User: What surface does this 69-residue minibinder cover on its target, a PTS EIIA type-2 domain-containing protein from Bacillota?

Target: MIDERLIILDSSLSSKSEVLHYLAEQTKGVGYLGNVERYLMTVNEREKEFSTAIGHSVSIPHGKSQEVLQPFICFIRTLQKIPWDQIENEVDLIFLLGIPEKQKGTLHLKILAEISKKLLDESFREQLAVGNKETILKQLYQIENNVINH

Starting binder: SHFKRIGNWLMIVVKYLDGKREELFKAIDEFEKVVSSPYDLSLVEKLREAVRNDDEEKAVSTISELGKL

Predicted starting complex, target first:
């Protein structure tokens, strides 16, 4: 579920739509995602119900979809704060999570729980904000390991 | 902020996956204190019912929906 090509640092992208499309296209390029537009429709529907901006400039957009061919985690750090929702939350640390439609629901809960645990940790958020790709990749592999070995 | 919701939601997930039934009901009670929408409160009751009935499919889908994650 982890691939270094899905970690983008210091991007000049400046809108929610640009970020989500860019990440979904990268994910398709590595073979983890089918139709980008159908997947993003699911992600955007979830965002409208309840914004995934969680504070500290972090958001965790996600979707469970038939277009997701295997579970994946994307991460992007942007150079500028991006307006994320109607109450003007701004983010520059963005995850995109994909869960296959046929995936067992307990695995879905484990993935969301493990990334949320890390995001509540200030040290982890600091590493996302200033760390290099190797540091961030190592943290994401720890999340994958906890999901698999729990 | 969204952090209180996520923290309480995580406790529900942990207690559910560990099979800690009494602790799970306590975690659900704590989560209820941090939400106020009628929709969220209806999901809380749907979760309690699913747990009482040992309905895994309904419990998992309801927990997933409560997280909005």
């Amino acid at each position: 579920m982890i691939d270094e090509r899905l970690i983008i640092l210091d991007s000049s992208l400046s809108s929610k739509s640009e970020v989500l499309h860019y990440l979904a296209e990268q994910t398709k390029g590595v073979g983890y995602l089918g139709n980008v537009e159908r997947y993003l429709m699911t992600v955007n529907e979830r965002e409208k119900e309840f914004s995934t901006a969680i504070g500290h400039s972090v958001s965790i957009p996600h979707g469970k979809s038939q277009e997701v061919l295997q579970p994946f985690i994307c991460f992007i750090r942007t150079l500028q704060k991006i307006p994320w929702d109607q109450i003007e939350n701004e983010v520059d640390l963005i995850f995109l999570l994909g869960i296959p439609e046929k995936q067992k629901g307990t695995l879905h809960l484990k993935i969301l729980a493990e990334i949320s645990k890390k995001l509540l940790d200030e040290s982890f958020r600091e590493q996302l904000a200033v760390g290099n790709k190797e540091t961030i990749l190592k943290q994401l592999y720890q999340i994958e390991n906890n999901v698999i070995n729990h | 902020s969204h952090f209180k919701r996520i923290g309480n939601w995580l406790m529900i997930v942990v207690k559910y996956l560990d099979g800690k039934r009494e602790e799970l009901f306590k975690a659900i009670d704590e989560f209820e204190k941090v939400v106020s929408s009628p929709y969220d409160l209806s999901l809380v009751e749907k979760l309690r019912e699913a747990v009482r009935n040992d309905d895994e499919e309904k419990a998992v889908s309801t927990i997933s929906e409560l997280g909005k994650l």

Model: It covers the target loop carrying Phe50 and Ile54, strand residues Ile60 and His62, and a helical stretch from Gly105 to Leu120, using its first and fourth helices and its tail. Every structure and binding outcome here comes from computation rather than experiment.

User: Rate S64D with L69E as a change to binding.

Model: Harmful, the prediction says. Binder Ser64 hydrogen-bonds to target His108, and binder Leu69 rests against target Ile60 and Leu112. The candidate has no reliable pose. Charge beside that nonpolar patch may be costly, but neither mutation is isolated.

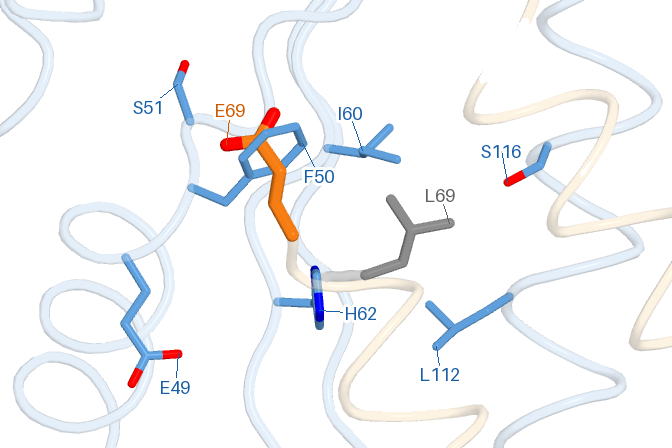
L69E overlaid on the earlier pose, with the old side chain gray, the new one orange and target residues, including Ile60, His62 and Leu112, blue. These views use one predicted model apiece and draw its polar contacts as dashes; the text counts only contacts that most of the models share.

User: Tell me whether V13Q with L69V affects binding.

Model: It seems to: predicted binding weakens sharply. Binder Val13, in the first helix, grazes target Leu109 and Ala113. Glutamine may be too polar there, while valine shortens the tail's side chain. With the pose uncertain, their effects cannot be separated.

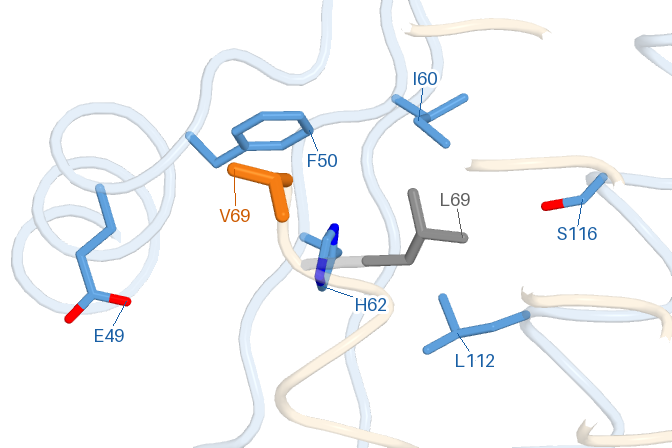
L69V overlaid on the earlier pose, near target Ile60, His62 and Leu112.

User: Does L10F reduce affinity?

Model: Yes, it greatly reduces predicted affinity. Binder Leu10 lies against target Ala113, Ser116 and Lys117. A rigid ring may not fit against that helix, though the candidate cannot be placed confidently.

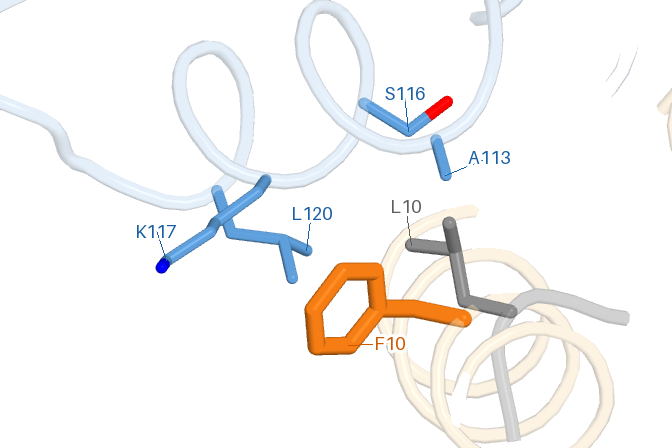
L10F beside target Ala113, Ser116, Lys117 and Leu120.

User: After V13I, does the binder attach better than before?

Model: Yes, it is predicted to attach far better. Where valine only brushes the target, Ile13 settles against target Leu109, Leu112 and Ala113. The pose also shifts: binder Ile6 gains target Phe50 and Thr52, binder Leu10 trades target Ala113 for Ile60, and binder Phe3 leaves target His56 and Leu120. The benefit may come from this reseating as well as local nonpolar contact. This candidate becomes the running best.

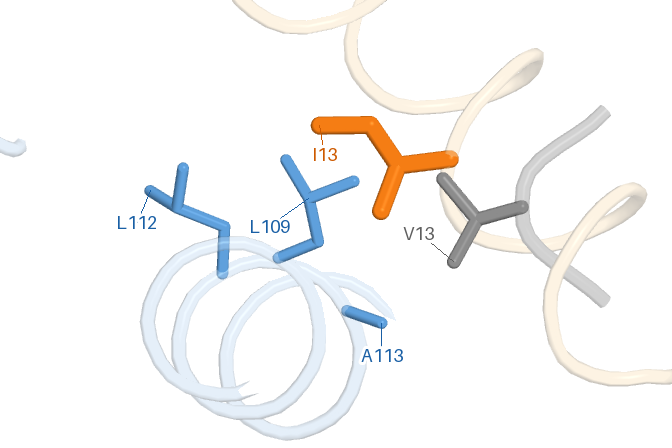
V13I beside target Leu109, Leu112 and Ala113.

User: Indicate whether K68F raises, lowers or preserves binding.

Model: It lowers modelled binding substantially. In the binder's tail, Lys68 lies along target Glu49 and Phe50. Phenylalanine keeps Phe50 and makes a backbone hydrogen bond to target Arg46, but loses Glu49. Binder Leu10 and Leu69 also lose target Leu112 and His108, respectively. A flexible, positive side chain may better suit this acidic edge.

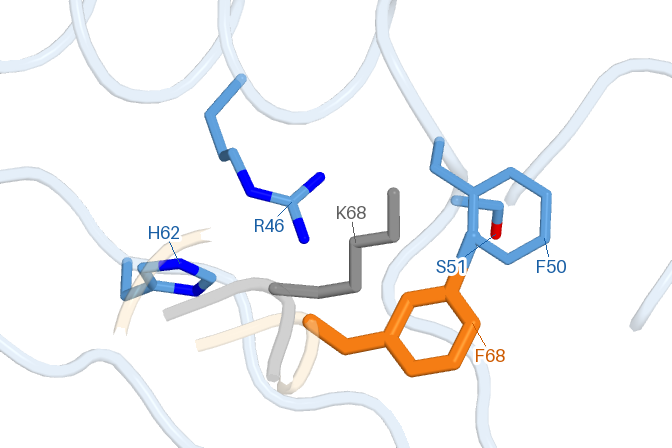
K68F near target Arg46 and Phe50, with the old binder overlaid on the new pose.

User: How does G67Y rate as a mutation?

Model: Very harmful, by prediction. Binder Gly67 ends the fourth helix, its backbone hydrogen-bonded to target Arg46. Such a close approach may leave no room for tyrosine, which yields no dependable pose.

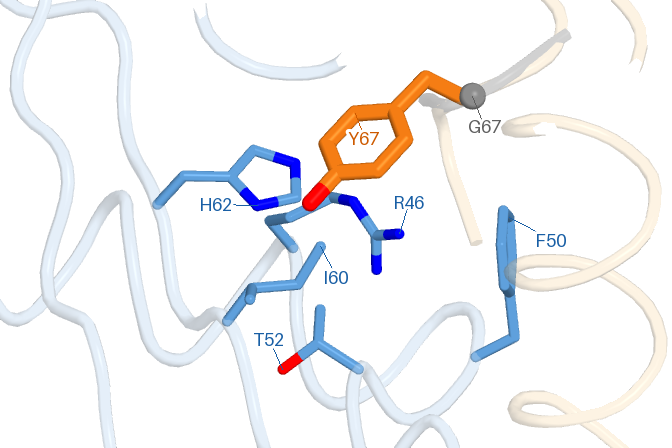
G67Y overlaid on the earlier pose, near target Arg46, Phe50 and His62.

User: Tell me whether K68I affects binding.

Model: It appears to: computed binding weakens greatly, and the placement is unresolved. Like phenylalanine, isoleucine lacks the charge and flexibility that may suit binder Lys68 to target Glu49 and Phe50.

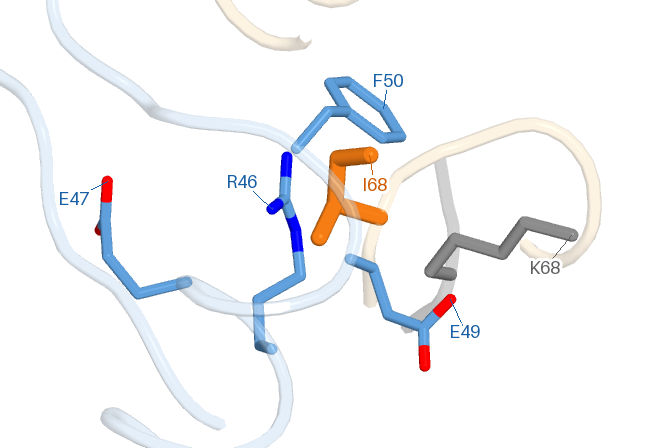
K68I overlaid on the earlier pose, near target Glu49 and Phe50.

User: Does L17V reduce affinity?

Model: No, it raises predicted affinity. Binder Val17 keeps leucine's contacts with target Leu109 and Lys110 and adds Ala113 and His150, so the shorter side chain may let the first helix sit closer. Binder His2 gains target Ser51, although binder Asp18 now nears the like-charged target Glu114. The mutation is carried forward.

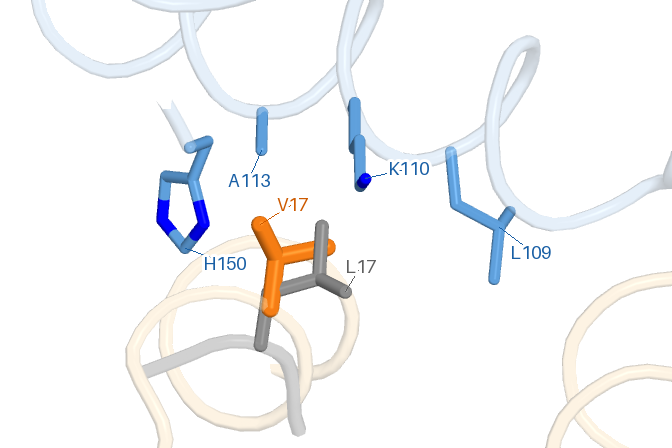
L17V among target Leu109, Lys110, Ala113 and His150.

User: After D18A with V60P, does the binder attach better?

Model: No, it is expected to attach far less well. Alanine removes binder Asp18's possible repulsion from target Glu114, but also its salt bridge to target Lys117 and hydrogen bond to target His150. At binder position 60, proline meets target Thr106 instead of Leu109 and may distort the fourth helix. Either mutation could be responsible.

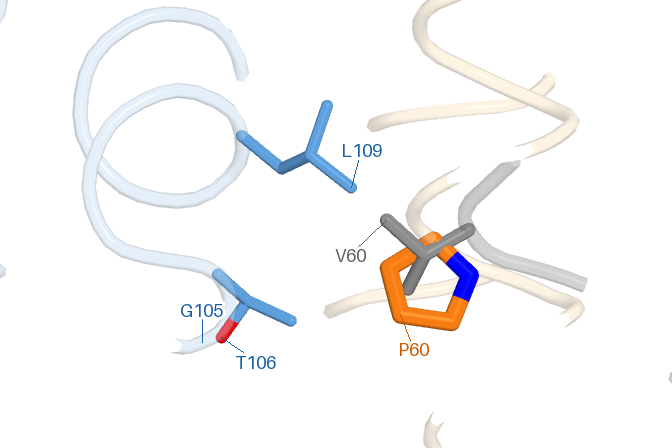
V60P beside target Gly105, Thr106 and Leu109.

User: Indicate whether V14I with F31Y raises, lowers or preserves binding.

Model: The pair raises predicted binding. Binder Ile14 retains valine's contacts with target Ala113 and Lys117 and also reaches Ser116. Binder position 31, in the second helix, has no lasting target contact with either ring. Isoleucine's reach is a plausible explanation, but no candidate isolates it. Both mutations join the running best.

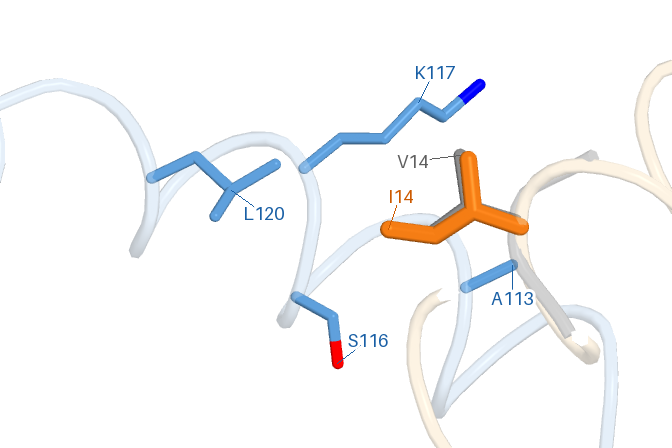
V14I beside target Ala113, Ser116 and Lys117.

User: Rate F3I as a change to binding.

Model: Neutral, as modelled. Binder Phe3 touches target loop residues Ala53, Ile54, Gly55 and Asn89. Isoleucine keeps only Asn89, and binder His2 loses its hydrogen bond to the backbone of target Ala53. The contacts do not explain why this costs so little. Phe3 stays.

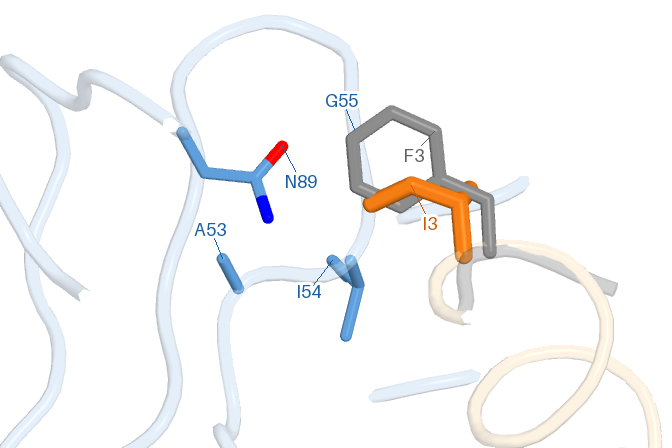
F3I beside target Ala53, Ile54, Gly55 and Asn89.

User: Tell me whether I13V affects binding.

Model: It doesn't appear to in the prediction. Binder Val13 now reaches target Leu109, Leu112 and Ala113, just as isoleucine does. Binder His2 loses target Phe50 and Ser51, while binder Trp9, Ser64 and Leu69 gain target Leu112, His108 and Lys64, respectively. The intervening mutations may make isoleucine's extra carbon dispensable, but the running best keeps it.

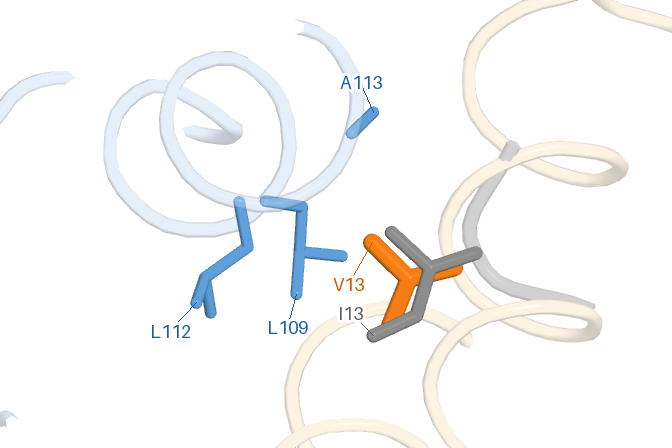
I13V beside target Leu109, Leu112 and Ala113.

User: Does L10K with V17I reduce affinity?

Model: Yes, computed affinity falls steeply, and no trustworthy pose emerges. Lysine brings charge to where binder Leu10 meets target Ile60, while isoleucine may crowd binder Val17's niche by target Leu109 and Ala113. Their separate effects are unknown.

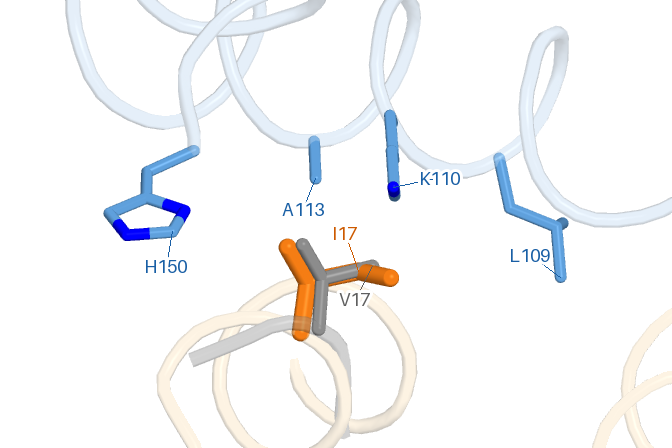
V17I among target Leu109, Lys110, Ala113 and His150.

User: After L69V alone, does the binder attach better?

Model: No, it is predicted to attach about as before. Binder Leu69 touches target His62, His108 and Leu112. Valine gives these up, while binder Ser64 gains a hydrogen bond to target His108, perhaps compensating. This casts suspicion on V13Q in the earlier pair, though the background differs. Leu69 stays.

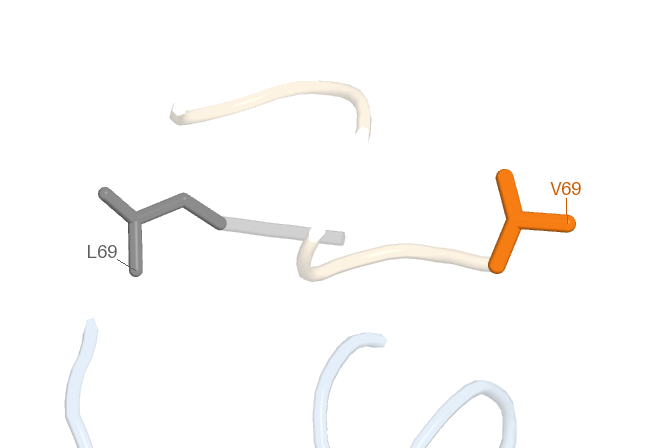
L69V with the old binder overlaid on the new pose and no target residue near enough to draw.

User: Indicate whether R5F with L10W raises, lowers or preserves binding.

Model: The pair lowers expected binding greatly. Binder position 5 moves from target Phe50 to Gly55, His56, Leu119, Leu120 and Arg125. Binder Trp10 keeps target Ile60 and adds Ile54, His62 and Leu112, while binder His2 loses target Phe50 and Ser51. The rings may push the first helix into a poorer position, though neither can be blamed alone.

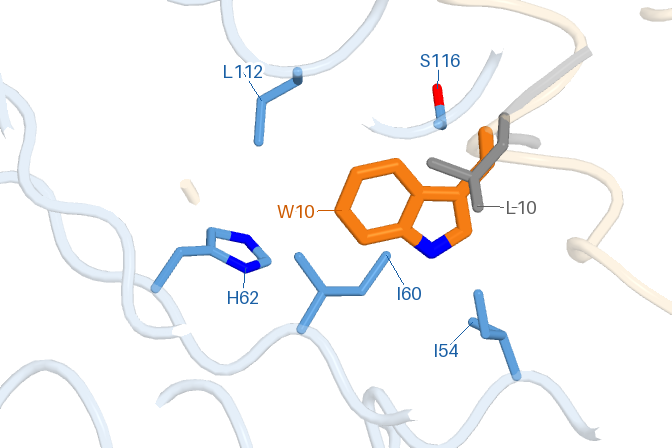
L10W among target Ile54, Ile60, His62 and Leu112.

User: How does L66M rate?

Model: Neutral for predicted binding. At this spot in the binder's fourth helix, both leucine and methionine merely skim target Phe50, so the swap probably changes little. It is not kept.

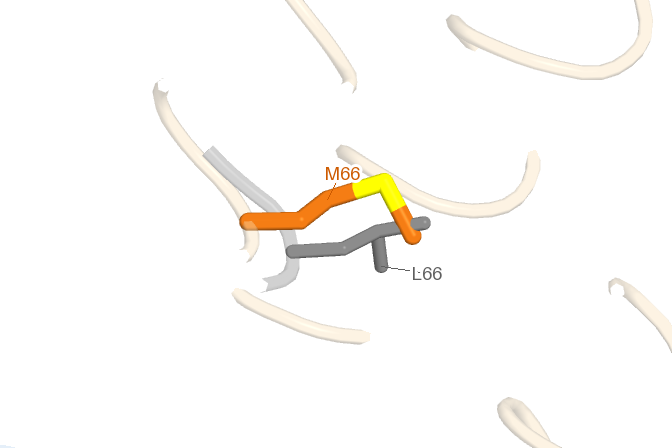
L66M, with no target residue near enough to draw.

User: Tell me whether M11I affects binding.

Model: Apparently not: computed binding is about the same. Binder Met11 only grazes target Leu120, and isoleucine makes no persistent contact, suggesting a peripheral position. Met11 stays.

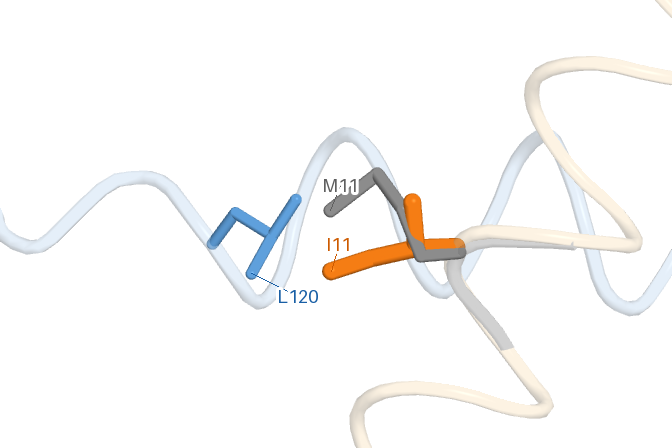
M11I near target Leu120.

User: Which design is best overall?

Model: The candidate carrying V13I, V14I, L17V and F31Y. It has a confidently modelled interface and is predicted to bind far better than the start.

Its sequence: SHFKRIGNWLMIIIKYVDGKREELFKAIDEYEKVVSSPYDLSLVEKLREAVRNDDEEKAVSTISELGKL

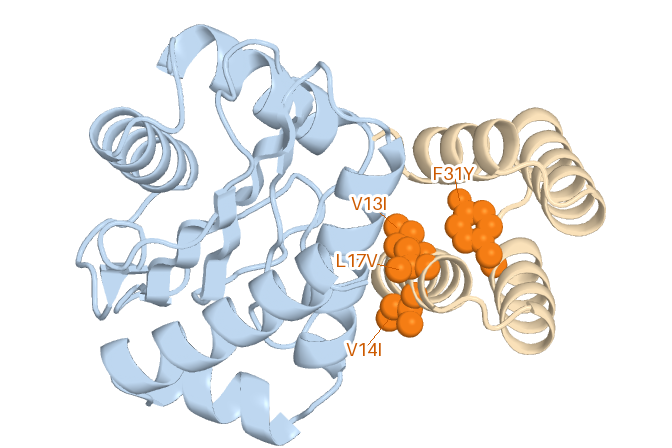
The whole final complex, with the target pale blue, the binder pale orange and side chains that differ from the start as orange spheres.

User: What does this target want from a binder?

Model: The predictions favor a first helix with modestly sized aliphatic side chains. Binder Leu10 meets target Ile60, while isoleucine or valine at binder position 13, Ile14 and Val17 line the target helix from Leu109 to Lys117. Binder His2, Arg5, Ile6 and Trp9 gather around target Phe50, and binder Asp18 supplies polar links to target Lys117 and His150.

At the binder's other end, they favor nonpolar Val60 and Ile63 against target Leu109, tiny Gly67 by target Arg46, and positive Lys68 by target Glu49. Binder positions 3, 11, 66 and 69 tolerate the nonpolar swaps tried.

They disfavor aromatic bulk at binder positions 10 and 67 and hydrophobic replacements for Lys68. Less certainly, because these mutations come paired, they also argue against charge at binder positions 10, 64 and 69, phenylalanine at 5, glutamine at 13, alanine at 18 and proline at 60.